A tryptophan, with its broad aromatic ring, sits on a strand of the target, a superfamily II DNA and RNA helicase from Vibrio (possibly just one domain of it). The binder that faces it is a nanobody of 116 residues.

Target sequence: MHFQNLNNSNTLSLTPSAYQPCNLERLAKASSARKWILFTAQTHLPELKDLQTYSVDCEKIIQLKPSNKSNEMEVVIKAITSGNASAVVASGNIDAVAQKQLQQLGKDHDCDVFFSTSNTQYLH

Starting nanobody: EVQLVESGGGLVQAGGSLGLSCSASGLDFSKNAMGWYRQAPGKQREFVARIKFGGETTYADTVKGRFTISRDNAKNTVYLQMNSLKPEDTAVYYCSSEDFLGDVYWGQGTLVTVSS

Structure prediction before any mutation:
């Protein structure tokens, strides 16, 4: 079901999913570990049908609440270094140099790092 | 407000047993790793035991086989069963909670004294 065409849609009716199949496959792999998949407050969760199609274990997904103490980059660093996450999904508002540094930090901590809204032209 | 409240400390003779508990509030208990640390006078706080989401446990070498950590998510409580106690187990025991962002919260501690 296309959320832009639902009775309660408030966005562009034909906007494609923000998550490409390759990213959903990576999330599915991450969800098989005994660790969390953490989405920052600034991100949107994938549609349920996409999670089901790619067999992402939805019970592993936590969307973080907004933080009064920490900006998004600080939250991502905490999530990566905690050892509690197999994947972290953050917004594309983090600049490209920082994104690469965070992805390298993720590799160092066996944590896959994604930037789901880094291309606003793709989403709207 | 996160609160961790330990109970069950006291005086026990060597070779004896003692059970500690820690009640947690103000946190998402079932998603946190829970643990116990201890600190003897004049020494650094040391790791004792941890229990992760899903029940995986880890112990310090000095307590393996004698201590057992467990949790009851319905009661927001973590336990430490201490058997075969030795005088070197004398310390203030602290409950800890680590959330999924790695932030650590501490209880006030409960004193365990093991006499000869």
């Amino acid at each position: 079901m296309h959320f832009q065409n639902l009775n309660n849609s408030n966005t562009l009716s034909l906007t494609p999913s923000a998550y490409q199949p390759c990213n959903l496959e990576r999330l599915a792999k991450a969800s098989s570990a005994r660790k969390w998949i953490l989405f920052t407050a600034q991100t949107h969760l994938p549609e349920l049908k996409d999670l089901q199609t790619y067999s992402v274990d939805c019970e592993k997904i936590i969307q973080l609440k907004p933080s009064n103490k920490s900006n998004e980059m600080e939250v991502v660093i905490k999530a990566i270094t905690s050892g509690n996450a197999s994947a972290v999904v953050a917004s594309g508002n983090i600049d490209a140099v920082a994104q690469k540094q965070l992805q390298q930090l993720g590799k160092d901590h066996d944590c896959d790092v994604f930037f789901s809204t880094s291309n606003t032209q793709y989403l709207h | 407000e996160v609160q961790l409240v330990e109970s069950g400390g006291g005086l026990v003779q060597a070779g004896g047993s003692l059970g500690l508990s820690c009640s947690a509030s103000g946190l998402d208990f079932s998603k946190n790793a829970m643990g116990w640390y201890r600190q003897a006078p004049g020494k650094q706080r040391e790791f004792v035991a941890r229990i992760k989401f899903g029940g995986e446990t880890t112990y310090a070498d000095t307590v393996k086989g004698r201590f057992t950590i467990s949790r009851d998510n319905a009661k927001n409580t973590v336990y430490l069963q201490m058997n075969s106690l030795k005088p070197e187990d004398t310390a203030v025991y602290y409950c800890s909670s680590e959330d999924f962002l790695g932030d650590v919260y501490w209880g006030q501690g409960t004193l365990v004294t093991v006499s000869s």

All structures and binding effects described here come from computation, and none is an experimental result. Residues are numbered sequentially along each chain, not by an antibody scheme.

At the start, the binder's CDR1 and CDR2 loops lie against that tryptophan, Trp36, while CDR3 reaches the target's Ile62, Leu64, Asn84 and a helix carrying Lys78, Ala79 and Ser82. Every mutation is made in the binder, and each design is built on the running best and compared with it.

## Design 1

What does D103E do in CDR3?

Prediction: Essentially no change. Glu103 keeps the salt bridge that Asp103 makes with the target's Lys78, so the pairing seems to tolerate a longer acid. The starting design remains the running best.

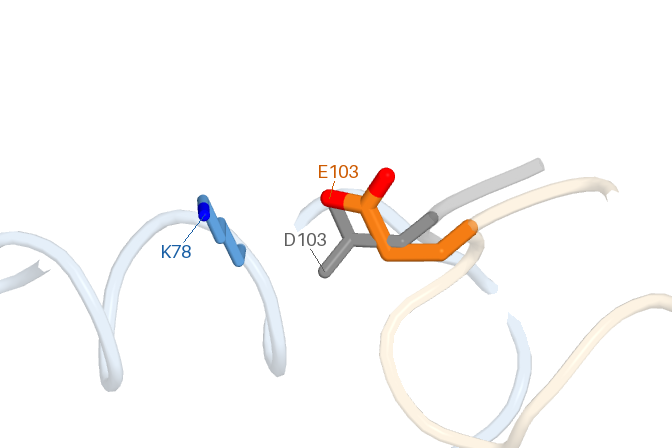
D103E beside the target's Lys78, with the old side chain gray, the new one orange and target residues blue. Only one of the repeated predictions is pictured each time, with dashes for its possible hydrogen bonds; some don't hold up in repeat predictions, and the text doesn't count them.

## Design 2

How does K31L fare in CDR1?

Prediction: A loss. Lys31 rests against the target's Trp36 and Ile62, and with leucine the binder has no reliable placement. Although those neighbors are hydrophobic, a shorter, branched side chain may fit them less well than lysine's flexible one.

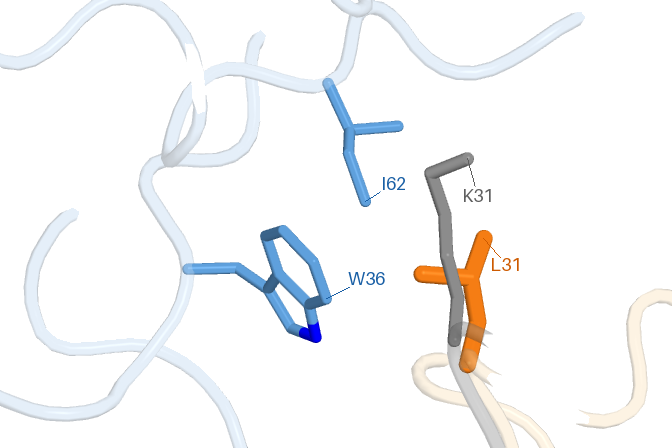
K31L with the target's Trp36 and Ile62.

## Design 3

What follows from pairing D99N and G102M in CDR3?

Prediction: The pair brings a loss. Asp99 hydrogen-bonds through its backbone to the target's Asn84, and Gly102 only grazes Ser82 and Asn84. The new complex is too uncertain to interpret. Methionine may crowd the loop, but the removed charge could also matter.

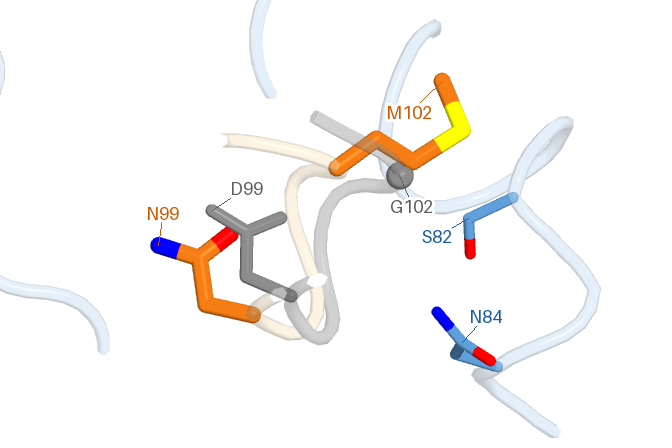
G102M and D99N near the target's Ser82 and Asn84.

## Design 4

What happens with two valines in CDR3, E98V and D103V?

Prediction: A loss, with no dependable binding position. Glu98 only brushes the target's Ser82 and Asn84, whereas Asp103 pairs with Lys78. Valine cannot form that salt bridge, a plausible cause, though the two mutations cannot be separated.

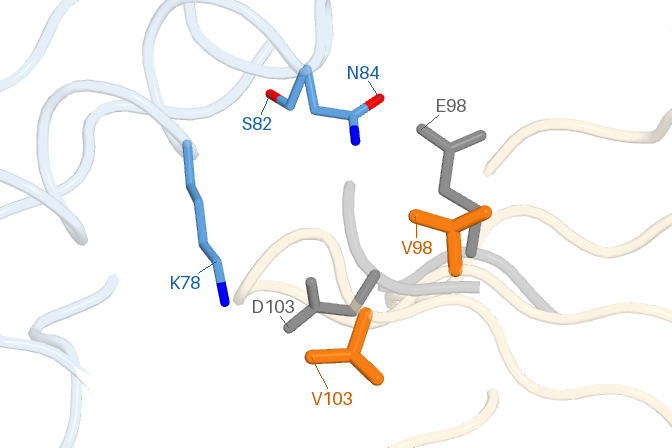
E98V and D103V, overlaid on the earlier pose, with the target's Lys78, Ser82 and Asn84.

## Design 5

How do G54Y in CDR2 and D99W in CDR3 fare together?

Prediction: They produce a loss. Gly54 has no consistent contact, and Asp99's backbone bonds to the target's Asn84. With two large rings added, the binder's position becomes uncertain, and either could be responsible.

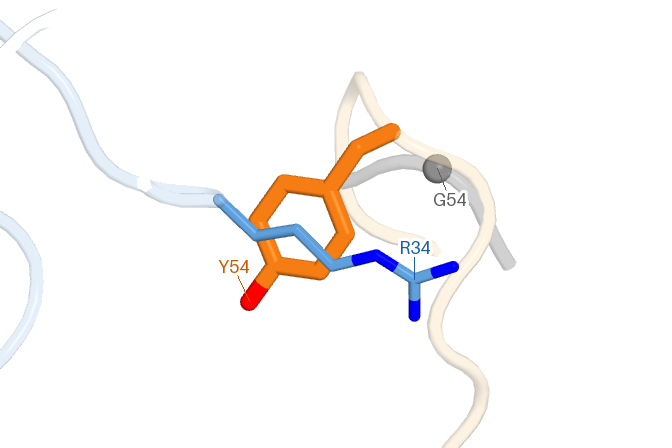
G54Y near the target's Arg34.

## Design 6

What is the effect of L101K in CDR3?

Prediction: The outcome is a loss. Leu101 nestles against the target's Leu64 and Ala79, while the lysine design finds no clear placement. A positive charge probably suits this nonpolar patch poorly, especially with the target's Lys78 nearby.

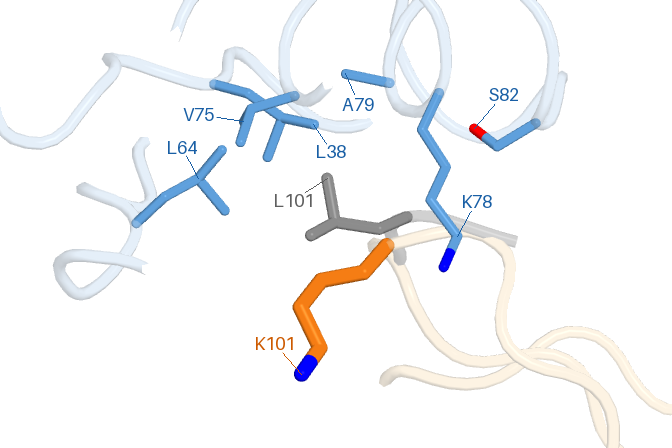
L101K among the target's Leu38, Leu64, Val75, Lys78, Ala79 and Ser82.

## Design 7

What does F100P do in CDR3?

Prediction: A large gain. Phe100 lies against the target's Ile62 and Leu64, with a backbone hydrogen bond to Ser82. Pro100 keeps Ile62 and the Ser82 bond, trades Leu64 for Trp36, and adds a backbone bond to Asn84. The binder's Glu98 now hydrogen-bonds to Asn84 too.

Proline's compact ring restricts the backbone, which may hold the loop in a shape suited to these bonds. This design becomes the running best.

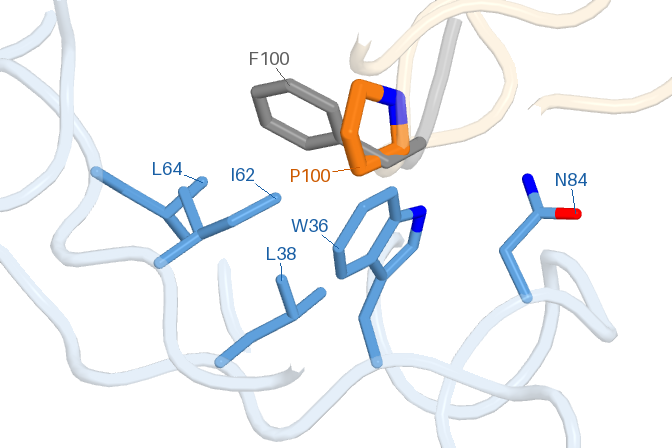
F100P with the target's Trp36, Leu38, Ile62, Leu64 and Asn84.

## Design 8

How does E98S fare in CDR3?

Prediction: It gives a loss. Glu98's hydrogen bond to the target's Asn84 disappears, probably because serine is too short to reach. A new backbone bond from the binder's Lys31 to the target's Trp36 does not make up the difference.

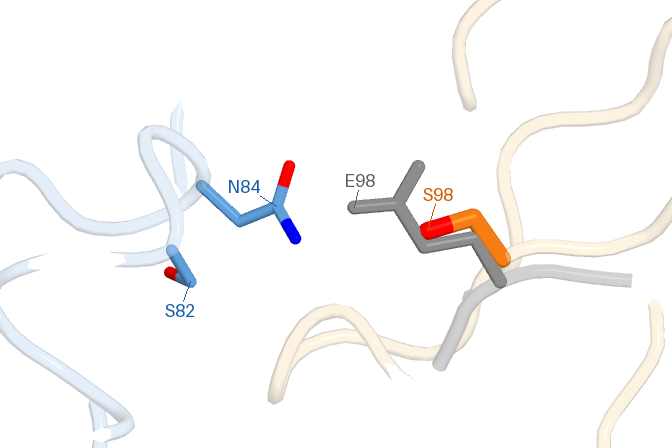
E98S beside the target's Ser82 and Asn84.

## Design 9

What comes of D28Y in CDR1?

Prediction: A loss results. Asp28 has no steady partner, while Tyr28 lies against the target's Lys65. The contacts do not explain the result, but they show that an added contact need not help.

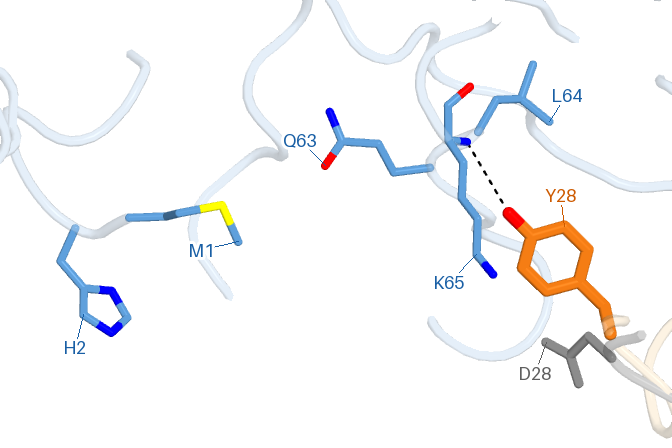
D28Y with the target's Met1, His2, Gln63, Leu64 and Lys65.

## Design 10

What happens when F53M in CDR2 accompanies D103G in CDR3?

Prediction: A large loss. Phe53 rests on the target's Arg34 and Trp36, and Asp103 pairs with Lys78. Removing both the ring and the charge leaves no trustworthy arrangement, and their separate shares are unknown.

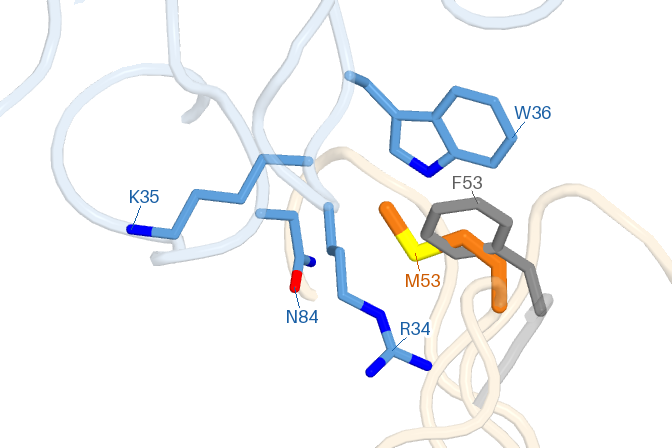
F53M near the target's Arg34, Lys35, Trp36 and Asn84.

## Design 11

How does D28T fare in CDR1?

Prediction: This is a loss. Neither Asp28 nor Thr28 touches the target consistently, so contacts offer no explanation. Since tyrosine also loses here, aspartate may contribute through charge or loop shape.

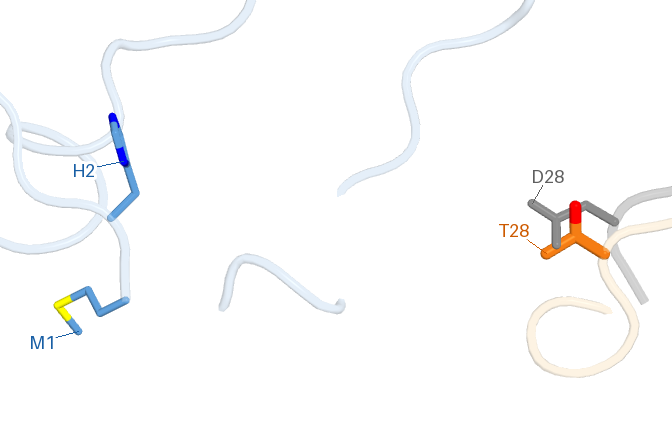
D28T near the target's Met1 and His2.

## Design 12

What is the effect of G55D in CDR2?

Prediction: No appreciable difference. Neither glycine nor aspartate makes a lasting contact with the target, which probably explains the tolerance. The running best keeps Gly55.

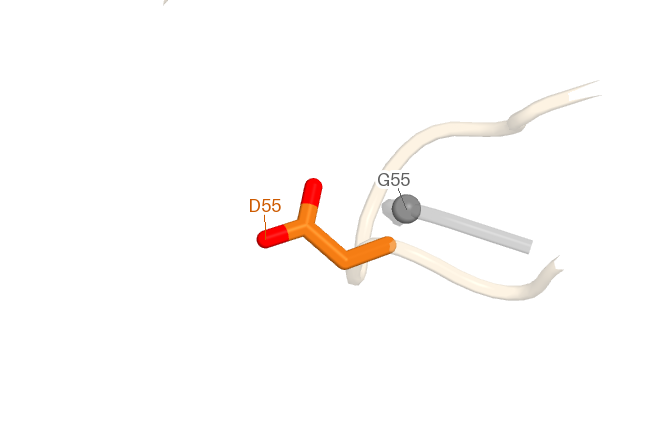
G55D, with no target residue close enough to be drawn.

## Design 13

What does D103P do in CDR3?

Prediction: It causes a large loss, and the binder's placement becomes unreliable. Proline cannot replace Asp103's salt bridge to the target's Lys78, and it may also distort the loop. Of the replacements tried here, only glutamate, which keeps the charge, holds level.

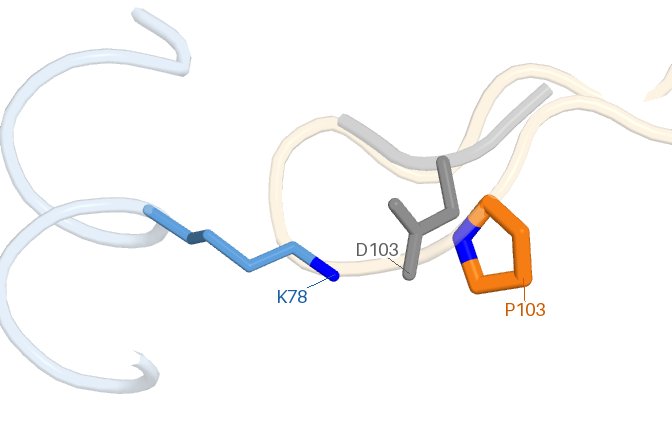
D103P, overlaid on the earlier pose, with the target's Lys78.

## Design 14

How does G102F fare in CDR3?

Prediction: The loss is large. Gly102 just skims the target's Ser82 and Asn84, and the phenylalanine design has no convincing fit. There may be little room for a side chain, or the loop may need glycine's flexibility. Either would also fit the earlier loss involving methionine.

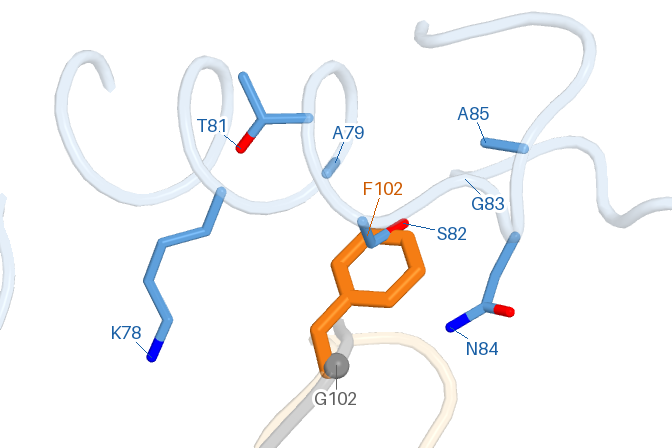
G102F, overlaid on the earlier pose, with target residues including Lys78, Ser82 and Asn84.

## Design 15

What follows from combining K31Y in CDR1 with G54L in CDR2?

Prediction: A gain. Lys31 touches the target's Trp36 and Ile62. Tyr31 instead spreads across Phe3, Gln4, Asn5 and Trp36, hydrogen-bonding to Asn5's backbone and, through its own backbone, to Trp36. Leu54 settles against the target's Arg34, which glycine only grazes.

Elsewhere, the binder's Asp28 bonds to the backbone of the target's Phe3, and Pro100 also meets Phe3 but loses its bond to Asn84. The binder's Leu101 exchanges the target's Leu64 for Met1. Engaging the target's N-terminal loop plausibly helps, though neither mutation is tested alone. Both join F100P in the running best.

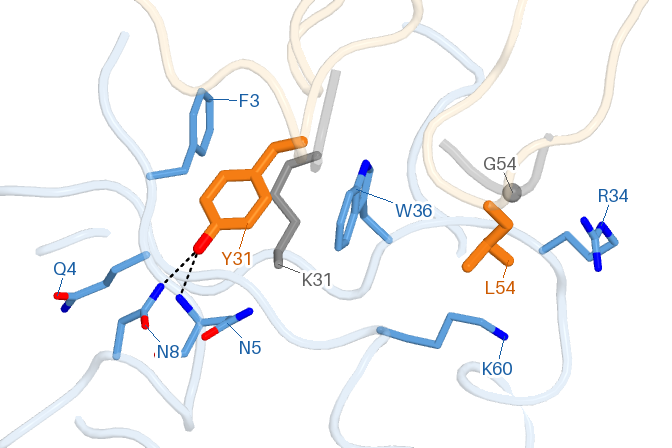
K31Y and G54L with target residues including Phe3, Gln4, Asn5, Arg34 and Trp36.

## Design 16

What is the effect of P100H in CDR3?

Prediction: A large loss follows. His100 keeps the target's Trp36 and Ile62 and adds Leu38 and Leu64, but gives up proline's Phe3 contact and Ser82 bond. The binder's Leu101 regains Leu64, while Asp28 and Tyr31 lose their bonds to the target's N-terminal backbone, and Tyr31 leaves Gln4. As with phenylalanine, a larger ring without proline's constraint seems to seat the loop less well.

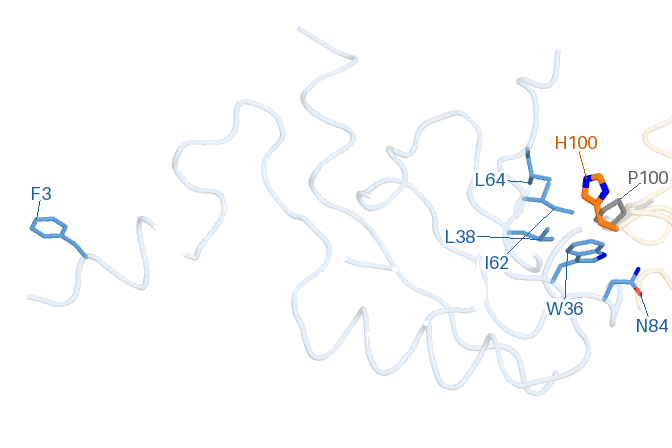
P100H with the target's Phe3, Trp36, Leu38, Ile62, Leu64 and Asn84.

## What the target wants

The overall best is design 15, carrying K31Y, G54L and F100P. It shows a large predicted gain over the start, with moderate confidence in its modelled interface.

Final nanobody: EVQLVESGGGLVQAGGSLGLSCSASGLDFSYNAMGWYRQAPGKQREFVARIKFLGETTYADTVKGRFTISRDNAKNTVYLQMNSLKPEDTAVYYCSSEDPLGDVYWGQGTLVTVSS

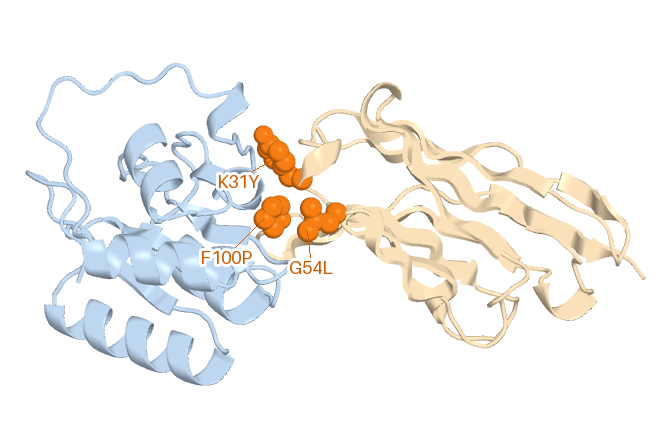
The final complex, with the target pale blue, the binder pale orange and the side chains that differ from the start as orange spheres.

The predictions favor a nonpolar center on the target's Trp36, Ile62 and Phe3, served by a compact, rigid proline at binder position 100. Leucine at 101 covers the target's Met1, Phe3, Val75 and Ala79, and phenylalanine at 53 covers Arg34, Lys35, Trp36 and Lys60. Tyrosine at 31 and leucine at 54 are favored as a pair, reaching the target's N-terminal loop and Arg34.

Around this center, the predictions favor an acid at binder position 103 for the target's Lys78, glutamate at 98 for Asn84, and aspartate at 28. The binder's Asp99 bonds to Asn84 through its backbone, and its Glu56, never varied, forms a salt bridge with Arg34. They disfavor bulk at 102, a positive charge at 101, phenylalanine or histidine at 100, leucine at 31, and removing the acids at 28, 98 or 103.